# Mutational analysis of a minibinder designed against human RhoA

The target was human RhoA, a small GTPase that regulates the actin cytoskeleton. The site spanned its switch regions and the adjoining β-strands, where exposed hydrophobic side chains are bordered by charged ones. All structures and binding effects described here were computed, and none was measured.

RhoA sequence: MAAIRKKLVIVGDGACGKTCLLIVFSKDQFPEVYVPTVFENYVADIEVDGKQVELALWDTAGQEDYDRLRPLSYPDTDVILMCFSIDSPDSLENIPEKWTPEVKHFCPNVPIILVGNKKDLRNDEHTRRELAKMKQEPVKPEEGRDMANRIGAFGYMECSAKTKDGVREVFEMATRAALQARRGKKKSGC

Starting sequence of the 63-residue binder: PLSEEERAMVMQIMIIFVEIYADSEGSEAAYEQFLQILDRILEGSEEARELRREFERLIRERQ

In silico complex, binder last:
């Protein structure tokens, strides 16, 4: 029996820590995980609900400025990690304005996990002072949860790649969402 | 029309698709979705046809 294969694509603004999140998960959870040479992607083995899953981790770093080409990476996606940074209200604003429309258009019926990264900076004094200069503050947990509900996400998670807090739980939820997704195929579904 | 940088990115994505889906069950569906998106972006231009031929060549070389 072949292992269950699932494709995870991570999207979000360039400074939200997408690549670091993938590396911390791969390195911490799977110390012997082979890092693939394919387009800076990572493959990790994960067990969720008694099932062994080979999770292909597609990073879209480097594609942030190529809006019309980025969807070329989306075929056969099983779950989307849609990231913003807790220290950047602007990155949260881009979730409904940029990332959600694109993902829903090219990946209909694919579950989305909304992820607020850099949770460690929510109470960082330097971060709060810099945002206050722009009359902003770090994203509050309820703002992230409300956004997840607004876009119809499967779930909302907060994490810190720096401290590793919540990182495993993000990928466990994403894997569970990918396993629960309907696979009723019309001929050429995403 | 694609810029030189955009074309390089498309070529990189094509190579990754072939590498990941080589010998994979169901790879044809993923390739078809990729080509449908590419054709939509380039609206059936000569460039779209050139890139399709290049993708098909990469697939053959992996087999």

The starting binder engaged RhoA through two helices. Binder residues Val10 and Ile13 of helix 1, with Phe34, Ile37, Leu38 and Ile41 of helix 2, surrounded RhoA Leu72. Further along helix 1, Ile16, Phe17 and Ile20 covered RhoA Trp58. Each design was compared with its parent, the best sequence at that point, and all mutations were in the binder.

## 1. E6Y

E6Y greatly reduced predicted binding and was discarded. In the parent, Glu6 of helix 1 lay against RhoA Tyr66 and Leu69 and formed a salt bridge with RhoA Arg68. Losing the charge or adding a bulky ring may have been responsible, but the mutant could not be placed reliably on the target.

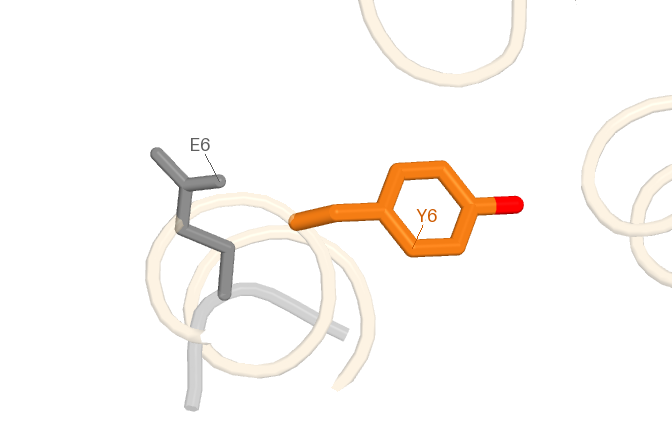
E6Y, with the parent overlaid on the new pose, the old side chain gray and the new one orange; RhoA residues, blue in other close-ups, are too distant to appear. These views use one predicted model apiece and draw its polar contacts as dashes; the text counts only contacts that most of the models share.

## 2. L2W

L2W ranked far below the parent and was dropped. Leu2, in the binder's N-terminal loop, only grazed RhoA Arg68 and Leu69, and tryptophan found no stable partner. Binder Glu6, Met9 and Val10 lost packing with RhoA Tyr66, Gln63 and Leu69, respectively, while contacts formed elsewhere. The large ring may have shifted helix 1.

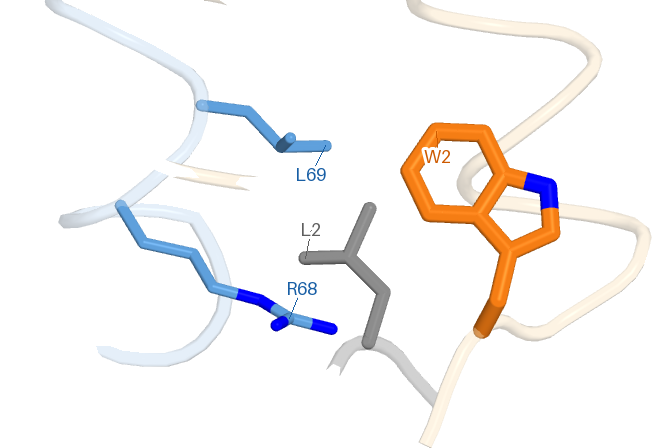
L2W beside RhoA Arg68 and Leu69.

## 3. R40E/I41V

R40E/I41V improved predicted binding and became the parent. On helix 2, Arg40 had made no persistent contact, whereas Glu40 hydrogen-bonded to RhoA His105 and rested against Phe106. The smaller Val41 kept RhoA Leu72, left Leu69 and also met Phe106. A carboxylate can accept a hydrogen bond from histidine, which plausibly helped, although this design did not separate the two mutations.

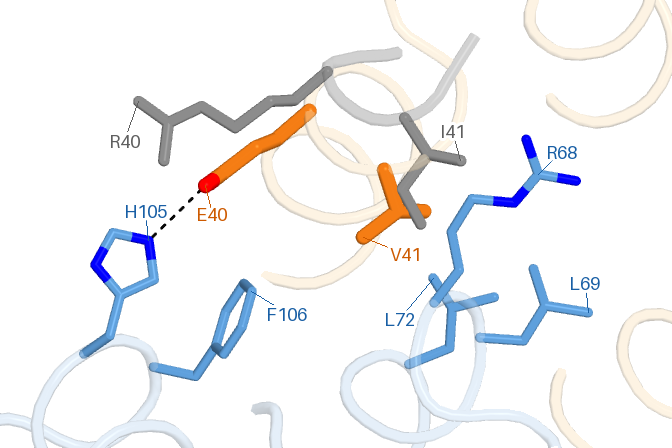
R40E/I41V with RhoA Arg68, Leu69, Leu72, His105 and Phe106.

## 4. L2V/I16Y

With L2V/I16Y, predicted binding was essentially unchanged, and neither mutation was kept. Valine loosened the N-terminal loop's contact with RhoA Leu69. On helix 1, Ile16 had lain against RhoA Phe39, while tyrosine met Asn41 and Trp58 instead, and binder Ile20 lost contact with Trp58. These changes may have offset one another.

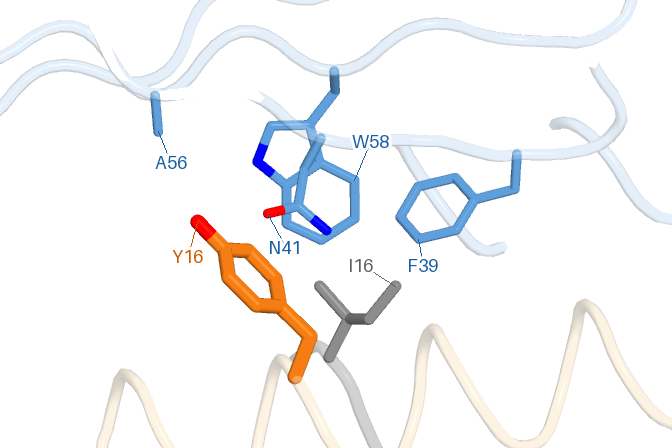
I16Y among RhoA Phe39, Asn41, Ala56 and Trp58.

## 5. F17H/Q33R

F17H/Q33R ranked about level with the parent, which was retained. Histidine preserved the contacts of binder Phe17 with RhoA Trp58 and Pro75, suggesting that a smaller ring could serve. On helix 2, Arg33 stayed against RhoA Pro75 but exchanged glutamine's hydrogen bond to the backbone of RhoA Asp76 for bonds to those of Phe106 and Cys190. The latter lies in RhoA's probably flexible tail, where contacts may be worth little.

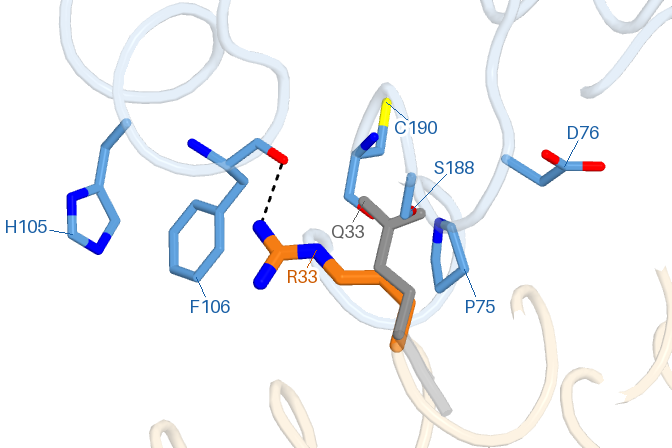
Q33R with RhoA Pro75, Asp76, His105, Phe106, Ser188 and Cys190.

## 6. F17W/Q33W

The calculation disfavored F17W/Q33W, and the pair was discarded. Binder Trp17 kept the phenylalanine's contacts, reached RhoA Asp76 and hydrogen-bonded to the Leu72 backbone. Binder Trp33 lay against RhoA Pro75 and Pro108 but lost the bond to Asp76. Farther away, binder Leu2, Glu6 and Met9 each gave up packing, so accommodating the two indoles may have displaced the start of helix 1.

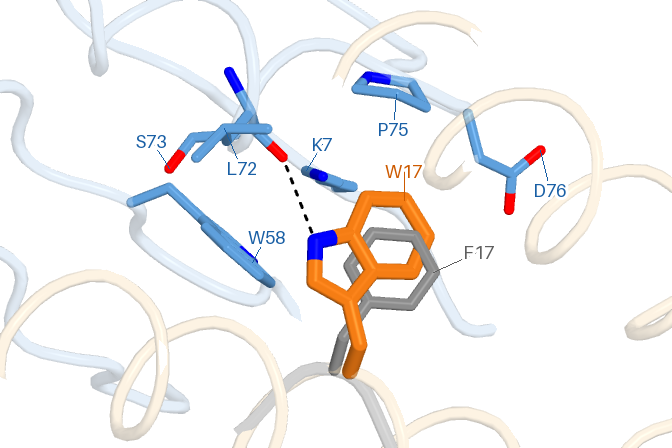
F17W with RhoA Lys7, Trp58, Leu72, Ser73, Pro75 and Asp76.

## 7. I16R

I16R ranked slightly higher and was carried forward. This helix 1 side chain moved from RhoA Phe39 to Trp58. Arginine can lay its long chain and flat guanidinium group against an indole while keeping its charge solvated, which may explain the small gain.

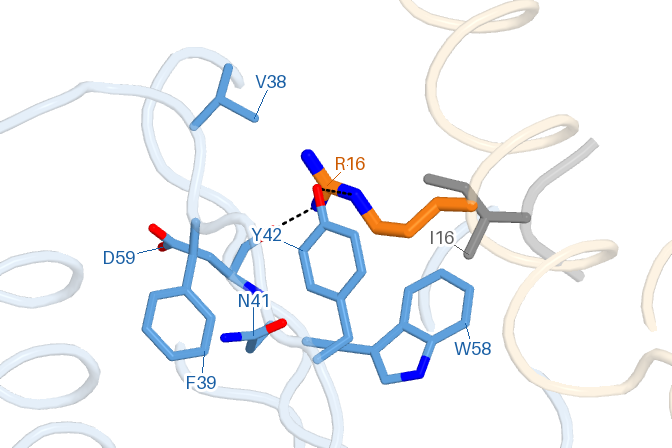
I16R with RhoA Val38, Phe39, Asn41, Tyr42, Trp58 and Asp59.

## 8. I20E

I20E was favored by the calculation and gave the next parent. Near the end of helix 1, isoleucine had offered RhoA Trp58 only nonpolar contact. Glutamate kept that contact and added a hydrogen bond to the same residue, while its backbone bonded to RhoA Arg5. Either the polar contacts or the removal of a β-branched residue from the helix could have contributed.

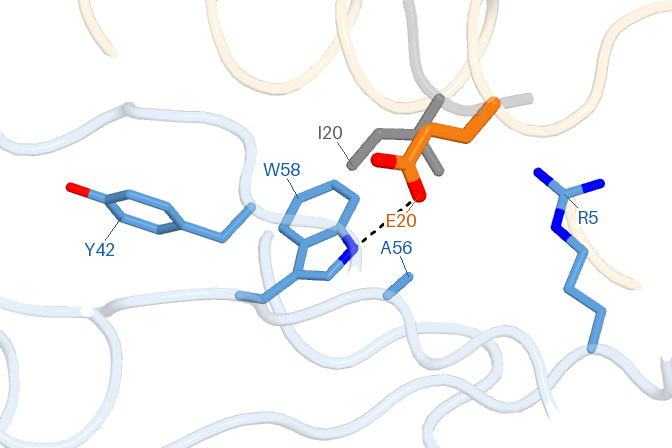
I20E near RhoA Arg5, Tyr42, Ala56 and Trp58.

## 9. Q33R

Q33R alone left predicted binding about the same and was not adopted. Arginine again kept contact with RhoA Pro75, reached Cys190 and bonded to the backbone of Phe106 in place of Asp76. One backbone partner appeared to be about as useful as the other.

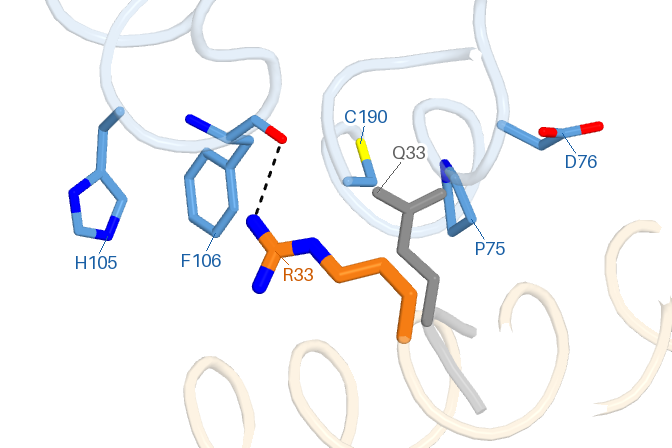
Q33R beside RhoA Pro75, Asp76, His105, Phe106 and Cys190.

## 10. F34L

F34L made no appreciable difference to the ranking, so Phe34 stayed. Leucine contacted RhoA Leu72 and Pro75 from helix 2, as phenylalanine had. This nonpolar patch apparently did not require an aromatic partner.

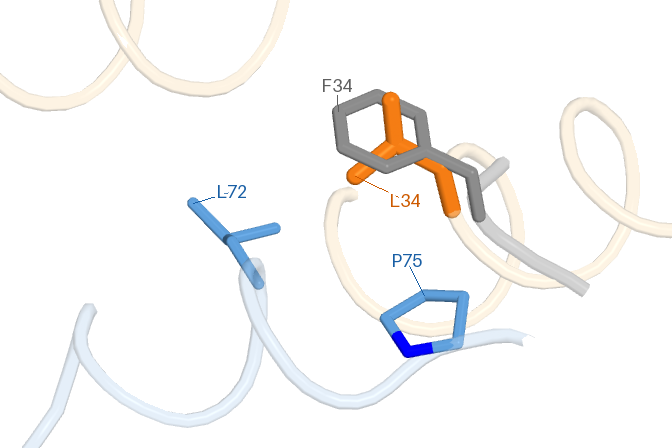
F34L against RhoA Leu72 and Pro75.

## 11. Q33R/F34M

Q33R/F34M was neither favored nor disfavored, and the parent stood. Methionine maintained the packing with RhoA Leu72 and Pro75, and arginine again switched from the Asp76 backbone to that of Phe106. Binder Tyr21 left RhoA Asp76 for Lys7 at no evident net cost, suggesting some freedom at this edge.

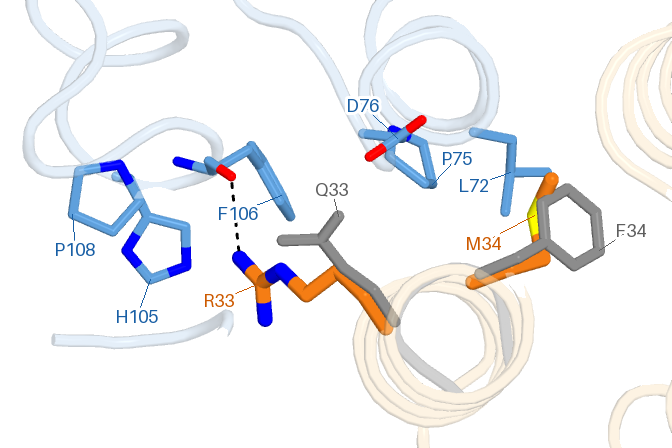
Q33R/F34M with RhoA Leu72, Pro75, Asp76, His105, Phe106 and Pro108.

## 12. E40K

E40K reduced predicted binding and was rejected. Lysine lost the glutamate's interactions with RhoA His105 and Phe106 and formed no lasting replacement. Nearby on helix 2, Phe34 separated from RhoA Pro75, and Ile37 from RhoA Phe106. Because the original arginine had also failed to engage, this supported a contribution from Glu40 to the gain in design 3.

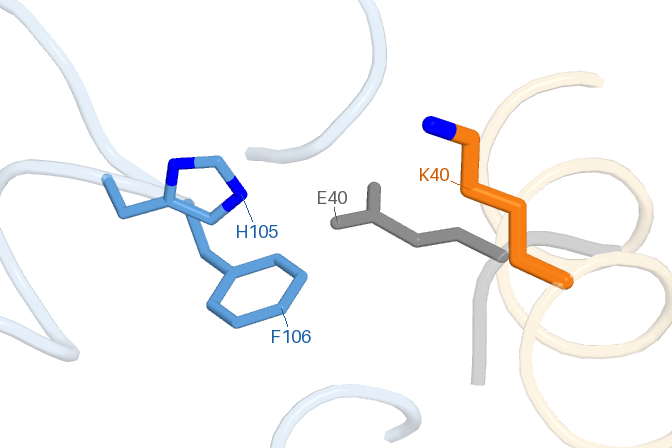
E40K beside RhoA His105 and Phe106.

## 13. D23T

After D23T, predicted binding was effectively unchanged, and aspartate was retained. Asp23, in the loop following helix 1, had no consistent target partner, and threonine only brushed RhoA Arg5. The position was probably too peripheral to matter much.

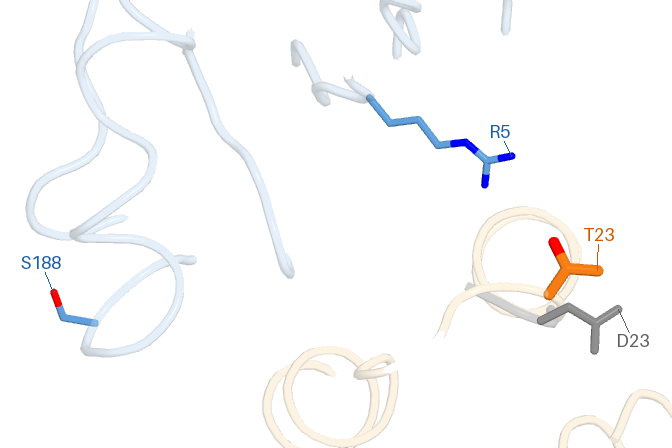
D23T with RhoA Arg5 and Ser188.

## 14. E20M

E20M ranked alongside the parent and was not kept. Methionine gave up the hydrogen bonds to RhoA Arg5 and Trp58 but lay against Trp58 and Lys7. Those bonds therefore seemed dispensable, or replaceable by packing.

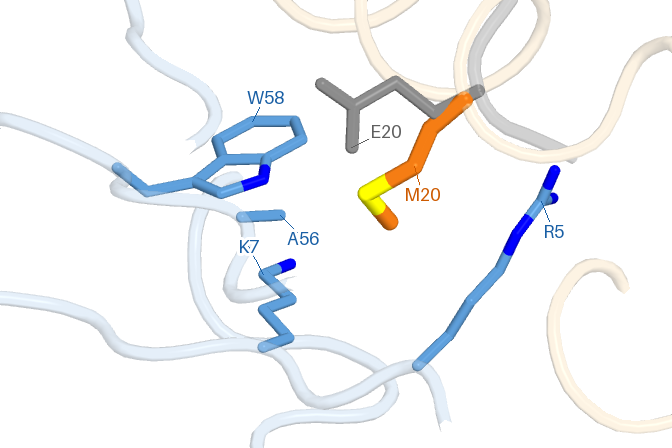
E20M among RhoA Arg5, Lys7, Ala56 and Trp58.

## 15. E20A/E25P

E20A/E25P had little effect on predicted binding and was not adopted. Binder loop position 25 had no stable target contact before or after. Ala20 kept its backbone bond to RhoA Arg5, but both it and binder Arg16 lost contact with RhoA Trp58. Glutamate, methionine and alanine all suit helices, so the gain in design 8 may have come largely from removing isoleucine, although compensation by the proline was not excluded.

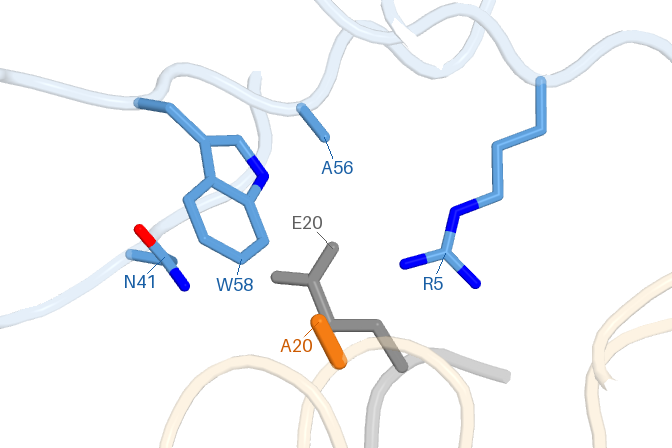
E20A near RhoA Arg5, Asn41, Ala56 and Trp58.

## Final design and preferences of the site

Design 8 was the best overall. It carried I16R/I20E/R40E/I41V and ranked far above the starting binder, with a confidently predicted interface.

Final sequence: PLSEEERAMVMQIMIRFVEEYADSEGSEAAYEQFLQILDEVLEGSEEARELRREFERLIRERQ

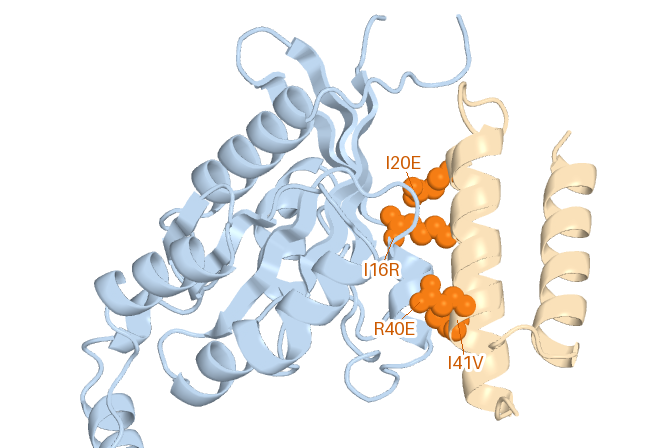
The final complex, with RhoA in pale blue, the binder in pale orange and the mutated side chains as orange spheres.

The favored designs shared a hydrophobic core around RhoA Leu72, supplied by binder positions 10, 13, 34, 37, 38 and 41. Position 34 accepted phenylalanine, leucine or methionine. At RhoA Trp58, the predictions favored a modest ring at binder position 17, a residue without β-branching at 20 and, slightly, arginine at 16. In the final model, that arginine also hydrogen-bonded to RhoA Asn41 and the Leu57 backbone.

At the rim, the predictions favored binder Glu6 beside RhoA Tyr66 and Leu69, binder Glu40 facing RhoA His105 and Phe106, and a hydrogen-bond donor such as glutamine or arginine at binder position 33. They disfavored a positive charge at 40, tryptophan at 2, tyrosine at 6 and paired tryptophans at 17 and 33.